# Side-chain substitutions in a minibinder for a 4Fe-4S ferredoxin-type domain

The binder covers a surface formed by two helical stretches of the target and their neighboring loops, where nonpolar and aromatic side chains lie among polar and charged ones. The target is a 4Fe-4S ferredoxin-type domain-containing protein, and the binder is a helical miniprotein of 75 residues. All structures and binding effects described here are computational predictions, not measurements.

Target sequence: MSETAKRKEAYPVINIDECKACERCILACPREVLEMSHDINKRGYHYAFYKGEGCNACGNCYYTCPEPLAVEVHIPKKPGKSKSAEKTKKAINKEAE

Starting binder sequence: GNNHVNKEEVIFIVDTFIAIKKVIKEKGKSHPKAVKKIKKLKKKIVKLQIKGDKKSIKKAIKLAKKALKIIKKIQ

Structure prediction before any mutation:
Amino acid sequence: MSETAKRKEAYPVINIDECKACERCILACPREVLEMSHDINKRGYHYAFYKGEGCNACGNCYYTCPEPLAVEVHIPKKPGKSKSAEKTKKAINKEAE
Amino acid sequence: GNNHVNKEEVIFIVDTFIAIKKVIKEKGKSHPKAVKKIKKLKKKIVKLQIKGDKKSIKKAIKLAKKALKIIKKIQ
């Protein structure tokens, strides 16, 4: 796996075992960068996963997910393609307090 | 404050996107003009959501409400 030197953009992270396959994040993603896995997690659910590129850090997946720990949006120091990346990071950090 | 993301506004926009996808699938044949208008509204909302500033989100909410009004009329 490359050293992720191209990780200049934001990306969602799915905590696989917290996902319960509601599909809201997939329906909500304007860039369509998420899909349901063919595999199941430890609870028997087909989890959402990131296709690996194209996230614009809008945060929709994080905000719409009903499982409080299932979705994060990771925003590098220099956001990729979206000014909303900075707003999303700020909001996520505030909720984690 | 005016600098933070309003979670409920984001959820409302996302719920609107979900409703839009559903109505396009269910009513695209029977109501092509209304669905075309809804698709245009979705594109505008997406652009505003990506911008993400407070004024853009408020405008996105207004457009989302307009889209939902059309959806209610054709269901």
């Amino acid at each position: 796996m490359s050293e992720t030197a191209k990780r200049k953009e934001a990306y969602p992270v799915i905590n696989i075992d917290e996902c319960k396959a509601c599909e809201r994040c997939i329906l909500a993603c304007p860039r369509e960068v998420l899909e349901m896995s063919h595999d199941i997690n430890k609870r028997g659910y087909h989890y959402a996963f990131y296709k690996g590129e194209g996230c614009n850090a809008c945060g929709n997946c994080y905000y719409t997910c009903p499982e409080p720990l299932a979705v994060e949006v990771h925003i590098p120091k220099k956001p990729g393609k979206s000014k909303s990346a900075e707003k999303t990071k700020k909001a996520i950090n505030k909720e984690a307090e | 404050g005016n600098n933070h993301v309003n979670k409920e506004e984001v959820i409302f926009i996302v719920d609107t996107f979900i409703a839009i996808k559903k109505v396009i699938k269910e009513k695209g044949k029977s109501h092509p003009k209304a669905v075309k208008k809804i698709k245009k509204l979705k594109k505008k909302i997406v652009k505003l959501q990506i911008k993400g500033d407070k004024k853009s989100i408020k405008k996105a909410i207004k457009l989302a409400k307009k889209a939902l009004k059309i959806i209610k009329k054709i269901q």

Binder helix 1 supplies most of the starting interface. Its Val5, Lys7 and Val10 lie against target Tyr63, Val14 meets Ala28, Asn60 and Thr64, Asp15 forms a salt bridge with Arg24, and Ile18 rests on Arg24 and Leu27. From binder helix 2, Val46 touches target Pro30 and Gln49 hydrogen-bonds to Asn60.

Each candidate is made from, and compared with, the best design so far, called the template. Substitutions always refer to the binder.

## Helix 1 along target Tyr63, Asn60 and Ala28

In the Val10Met variant, the binder's predicted hold on the target is stronger. Both side chains at this helix 1 position lie against target Tyr63, but methionine is longer and more flexible, and may fit the aromatic ring better. The pose also shifts. Binder Ile11 reaches Tyr63, Ile18 reaches Ala28 and Lys21 reaches Leu27, while Val5 leaves Tyr63 and Val14 leaves Ala28. The benefit may therefore be spread along the helix. This candidate becomes the template.

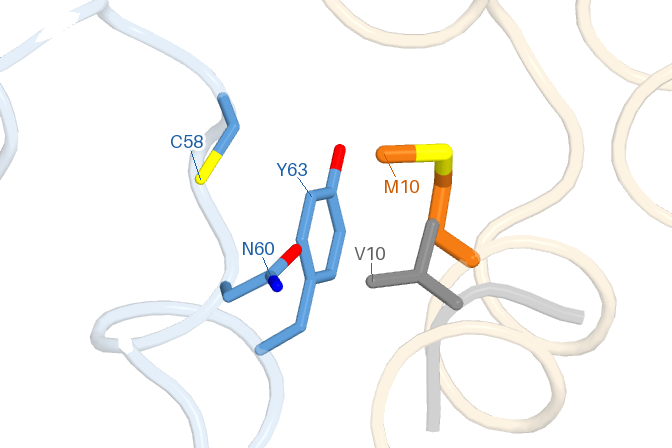
Val10Met, with the old side chain in gray, the new one in orange, and target Cys58, Asn60 and Tyr63 in blue. Here and below, any dashes link polar atoms that lie close in one sampled model; some don't hold up in repeat predictions, and the text doesn't count them.

With Ile11Met + Val14Pro, predicted binding improves. The partners are unchanged: binder residue 11 stays on target Tyr63, and residue 14 on Asn60 and Thr64. Methionine offers the ring a second flexible chain, and proline is compact, although it usually strains a helix. The contacts do not reveal which substitution helps, and both are carried forward.

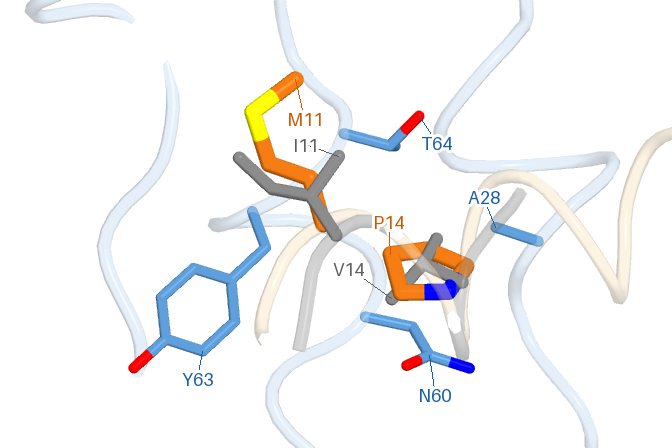
Ile11Met + Val14Pro with target Ala28, Asn60, Tyr63 and Thr64.

If Phe17Met is introduced, binding to the target is expected to weaken. In helix 1, binder Phe17 spans target Ala28 and Pro30, whereas methionine keeps only Ala28. Aromatic rings stack well against proline, so the lost Pro30 contact is a plausible cause. The template retains Phe17.

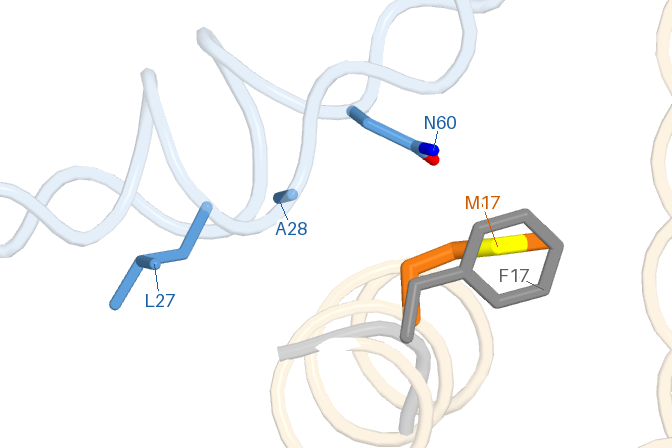
Phe17Met near target Leu27, Ala28 and Asn60, with the old binder laid onto the new pose.

Put simply, Pro14Asn makes the modelled binder stick much less tightly. Proline sits against target Asn60 and Thr64, but with asparagine the complex has no reliable predicted arrangement, so new contacts cannot be assigned. One inference is that this closely packed site cannot satisfy a polar amide, despite its polar neighbors. The substitution is dropped.

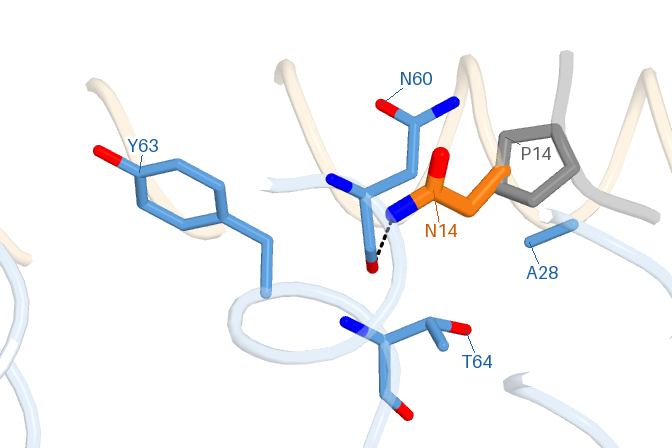
Pro14Asn with target Ala28, Asn60, Tyr63 and Thr64.

## The target loops around Pro30, Glu32 and Asn56

All told, the Lys21Arg variant is predicted to bind about as well as the template. Binder Lys21, farther along helix 1, lies across target Leu27 and forms a salt bridge with Glu32. Arginine preserves both interactions, lies against Glu32 as well, and adds a hydrogen bond to the Cys29 backbone. The additions bring no evident gain, suggesting that either long, positive side chain is adequate. Lysine stays.

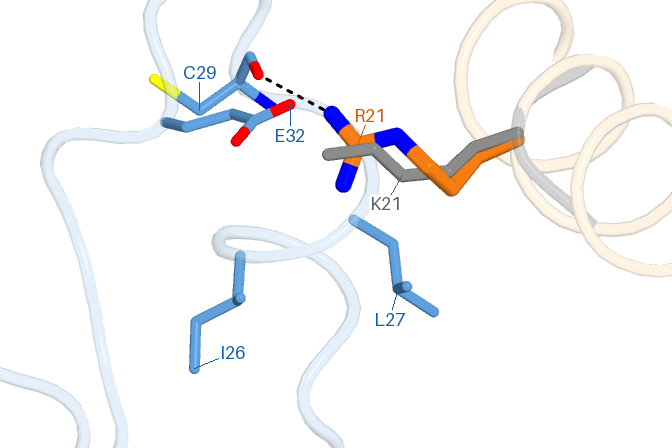
Lys21Arg among target Ile26, Leu27, Cys29 and Glu32, with the old binder laid onto the new pose.

In the Lys21Ile variant, the predicted hold is far weaker. No dependable pose emerges, and the template is kept. Isoleucine is nonpolar enough for target Leu27, but it cannot form lysine's salt bridge with Glu32. Together with the arginine result, this suggests that position 21 needs reach and positive charge.

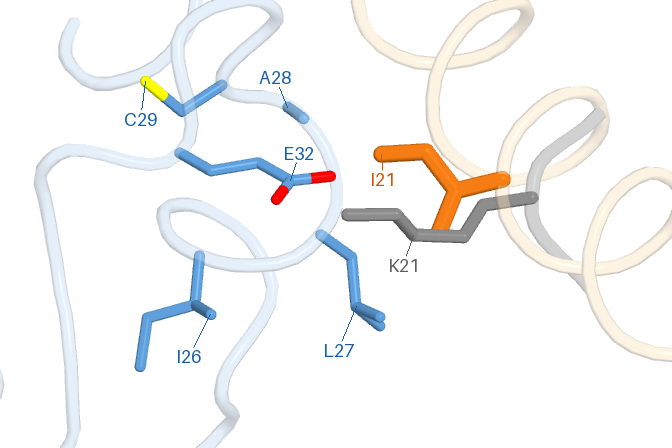
Lys21Ile near target Leu27, Cys29 and Glu32, with the variant laid onto the earlier design's pose.

With Val46Trp, predicted binding weakens sharply. Valine in binder helix 2 touches target Pro30, and tryptophan extends that contact to Arg31. The wider contact does not explain the loss, although so large a ring may interfere with how the binder settles against the loop. Val46 is retained.

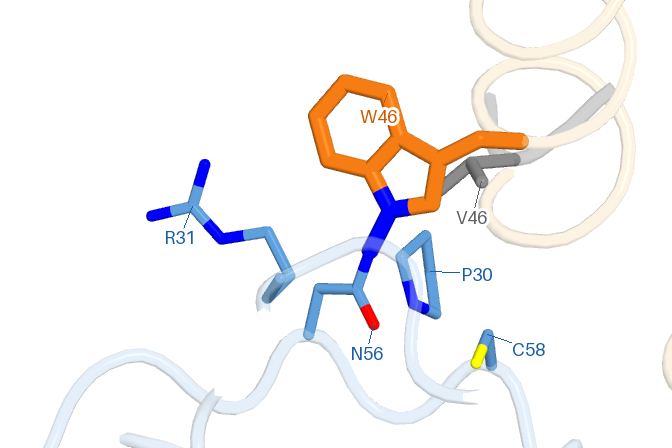
Val46Trp with target Pro30, Arg31, Asn56 and Cys58.

If Ile13Met + Ile50Tyr is introduced, binding is expected to weaken greatly. In the template, Ile13 of helix 1 only grazes target Asn60, and Ile50 of helix 2 rests against Asn56. The variant cannot be placed on the target with confidence. Tyrosine may crowd the loop, or methionine may disturb the binder's own packing, but the two effects cannot be separated. Neither substitution is kept.

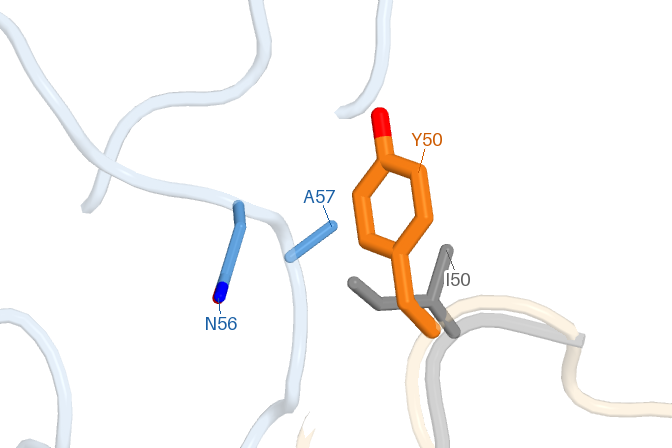
Ile50Tyr near target Asn56 and Ala57, with the variant laid onto the earlier design's pose.

## The Thr64 and Arg24 patch, and binder helix 3

Put simply, Pro14Ala makes the binder stick more tightly in the prediction. Like proline, alanine sits against target Asn60 and Thr64. The pose shifts, and binder Lys42 comes into contact with target Pro30. Alanine is small and restores the backbone hydrogen-bond donor that proline lacks, so a more regular, better seated helix is a reasonable explanation. This candidate is the new template.

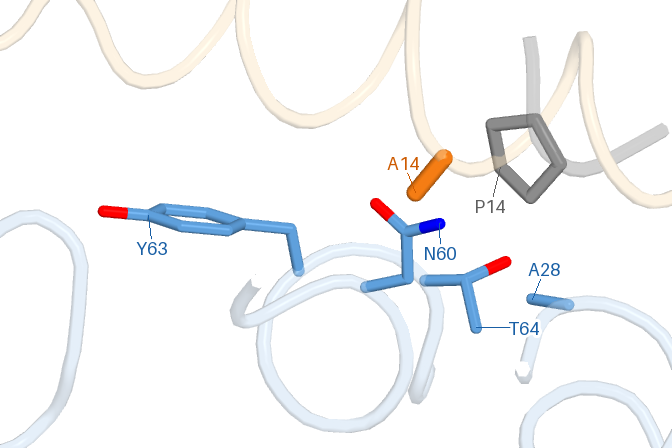
Pro14Ala with target Ala28, Asn60, Tyr63 and Thr64.

All told, the Ile18Arg variant is predicted to bind more weakly. Binder Ile18 fills a patch formed by target Arg24, Leu27 and Ala28. Arginine keeps these neighbors and adds a hydrogen bond to Thr64, but it also places a positive charge close to Arg24. Repulsion probably outweighs the new bond, and the template is unchanged.

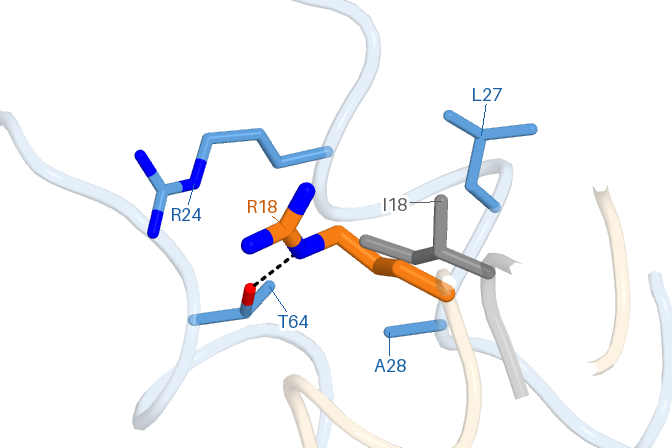
Ile18Arg with target Arg24, Leu27, Ala28 and Thr64.

In the Met11Ile + Ala14Ile variant, the computed hold on the target is much weaker. Binder residue 11 now only skims target Tyr63, while the larger residue 14 meets Tyr63 as well as Asn60 and Thr64. Binder Lys21 gains a hydrogen bond to the Ile26 backbone, but Asp15 loses its bond to Thr64, and Phe17 leaves both Ala28 and Pro30. Bulk at position 14 may prop the helix away from the surface, although the change at position 11 could also contribute. Both are discarded.

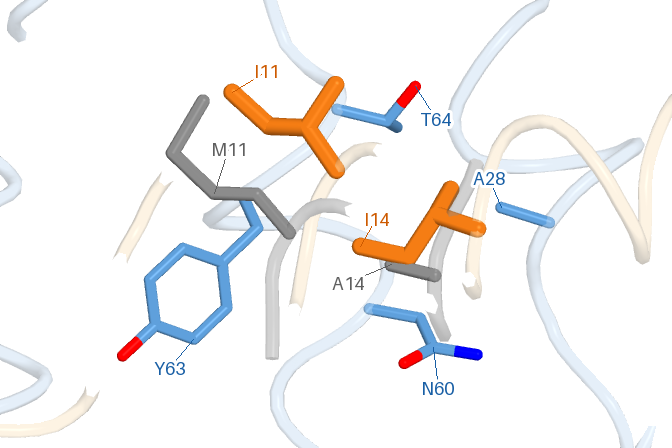
Met11Ile + Ala14Ile with target Ala28, Asn60, Tyr63 and Thr64.

With Lys66Arg, predicted binding holds steady. This position lies in binder helix 3, and neither side chain makes lasting contact with the target. Little effect is expected from an exchange that preserves charge away from the interface, and Lys66 remains.

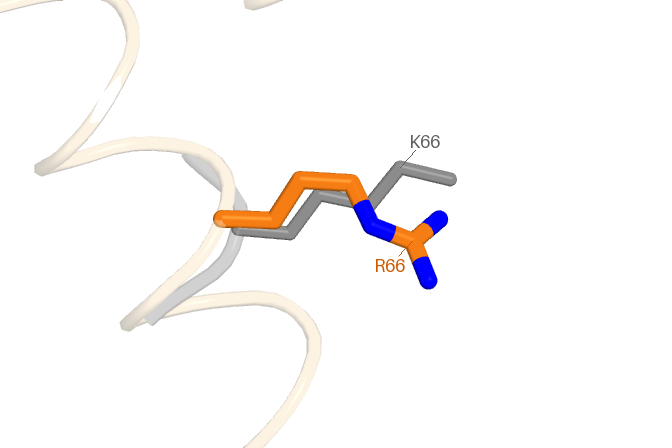
Lys66Arg, with no target residue close enough to be drawn.

If Ile18Val + Lys22Leu is introduced, binding is expected to improve. Valine keeps the contacts with target Arg24, Leu27 and Ala28 and adds Thr64. One helical turn later, leucine settles against Leu27, which lysine only brushed. Binder Lys42 loses its contact with Pro30. A smaller residue at 18 may allow a closer approach while leucine extends the nonpolar patch, but neither can be credited alone. The pair enters the template.

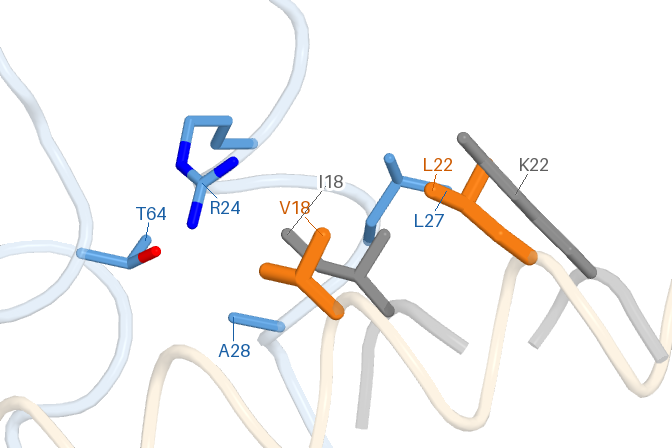
Ile18Val + Lys22Leu with target Arg24, Leu27, Ala28 and Thr64.

## The binding face from target Tyr62 to Pro30

Put simply, Lys7Arg + Met10Gln leaves predicted binding about where it was. Binder residue 7 moves from target Tyr63 to Tyr62, which arginine both lies against and hydrogen-bonds to. Glutamine takes methionine's place on Tyr63. Elsewhere, binder Lys42 regains Pro30 and Gln49 touches Cys58. Position 10 may tolerate a polar chain of similar shape, or the two substitutions may offset each other. The template stays as it is.

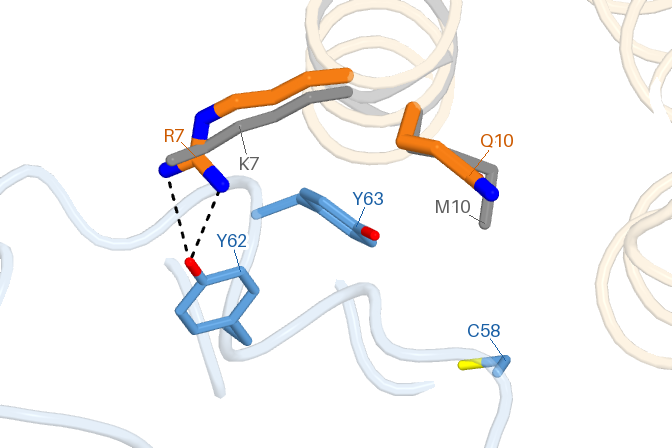
Lys7Arg + Met10Gln with target Cys58, Tyr62 and Tyr63.

All told, the Met11Ile + Asp15Lys variant binds more weakly in the model. Isoleucine still contacts target Tyr63. Lysine, however, loses aspartate's salt bridge with Arg24 and hydrogen bond to Thr64, and finds no stable partner. Binder Val18 also leaves Thr64, while Lys42 reaches Pro30. Charge reversal beside Arg24 is the likelier cause, though it is not tested alone. The candidate is set aside.

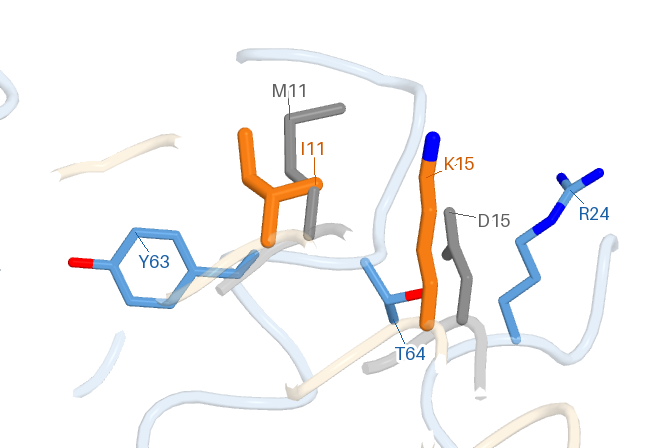
Met11Ile + Asp15Lys with target Arg24, Tyr63 and Thr64.

In the Met10Ile + Val18Ile variant, the predicted hold is far weaker. Binder residue 10 stays on target Tyr63, and residue 18 keeps Arg24, Leu27 and Ala28 but loses Thr64. Binder Leu22 comes away from Leu27, and Lys21 gains a hydrogen bond to the Ile26 backbone. Earlier templates accommodate Ile18, so the large loss may reflect a poor fit alongside Leu22, the return of a branched residue at 10, or both. Met10 and Val18 are retained.

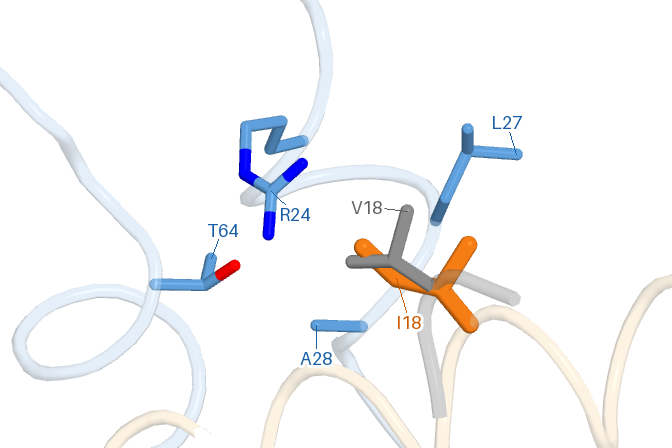
Val18Ile with target Arg24, Leu27, Ala28 and Thr64.

With Ile50Glu, predicted binding is essentially unchanged. Glutamate replaces a nonpolar contact with target Asn56 by a hydrogen bond to the same residue, and binder Lys42 reaches Pro30. This edge of the interface appears to accept either kind of interaction. The template keeps isoleucine.

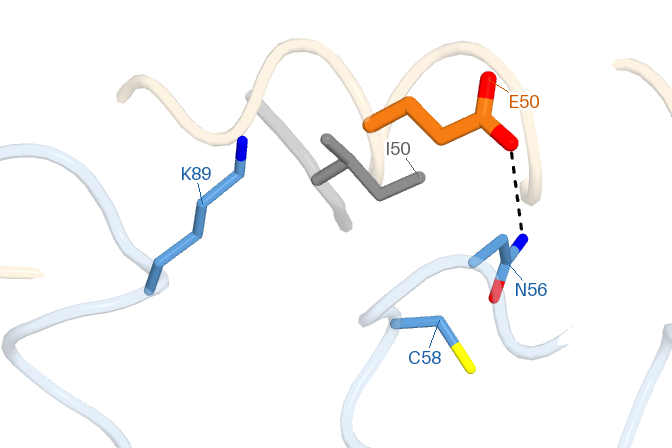
Ile50Glu with target Asn56, Cys58 and Lys89.

If Phe17Trp is introduced, binding is expected to weaken sharply. Tryptophan keeps phenylalanine's contacts with target Ala28 and Pro30 and adds Asn60. Binder Lys21 gains hydrogen bonds to the backbone of Leu27 and Cys29, but Val18 loses Thr64. The added contacts do not account for the decline, and the larger ring may unsettle the seating of helix 1. Phe17 is kept.

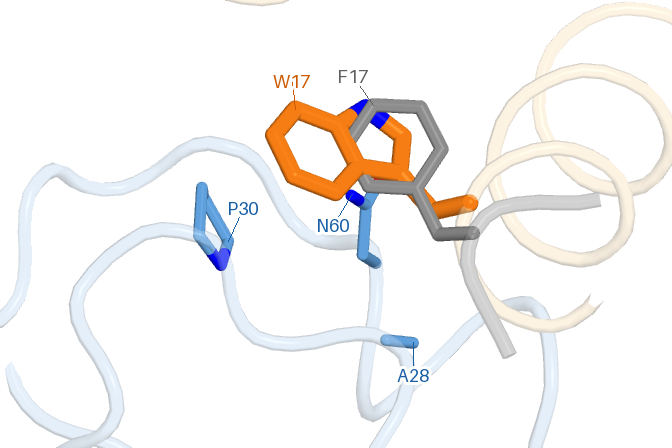
Phe17Trp with target Ala28, Pro30 and Asn60.

## The interface as a whole

The best design is the template established by Ile18Val + Lys22Leu. Relative to the start, it carries Val10Met + Ile11Met + Val14Ala + Ile18Val + Lys22Leu, all in helix 1. It is predicted to bind far better than the starting design, and its interface is modelled with confidence.

Final binder sequence: GNNHVNKEEMMFIADTFVAIKLVIKEKGKSHPKAVKKIKKLKKKIVKLQIKGDKKSIKKAIKLAKKALKIIKKIQ

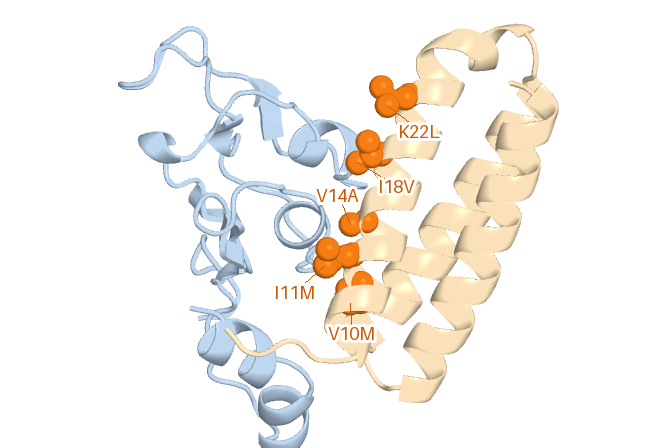
The whole final complex, with the target in pale blue, the binder in pale orange, and side chains that differ from the start as orange spheres.

The predictions favor a closely seated helix 1 that covers target Tyr63 with long, flexible side chains, here Lys7, Met10 and Met11. Against target Asn60 and Thr64, they favor a small nonpolar residue at binder position 14, with alanine the best of those tried. Phenylalanine at 17 suits target Ala28 and Pro30 better than methionine or tryptophan, and Val18 with Leu22 is the preferred combination over Leu27.

The favored charges complement the target, with binder Asp15 facing Arg24 and lysine or arginine at 21 facing Glu32. Helix 2 supports the interface through a compact Val46 on target Pro30, a Gln49 hydrogen bond to Asn60, and either isoleucine or glutamate at 50 beside Asn56.

The predictions disfavor positive charge near target Arg24, a nonpolar replacement for binder Lys21, asparagine and probably bulk at 14, and tryptophan at 17 or 46. On this surface, they reward side chains matched in size and charge more consistently than side chains that simply add contacts.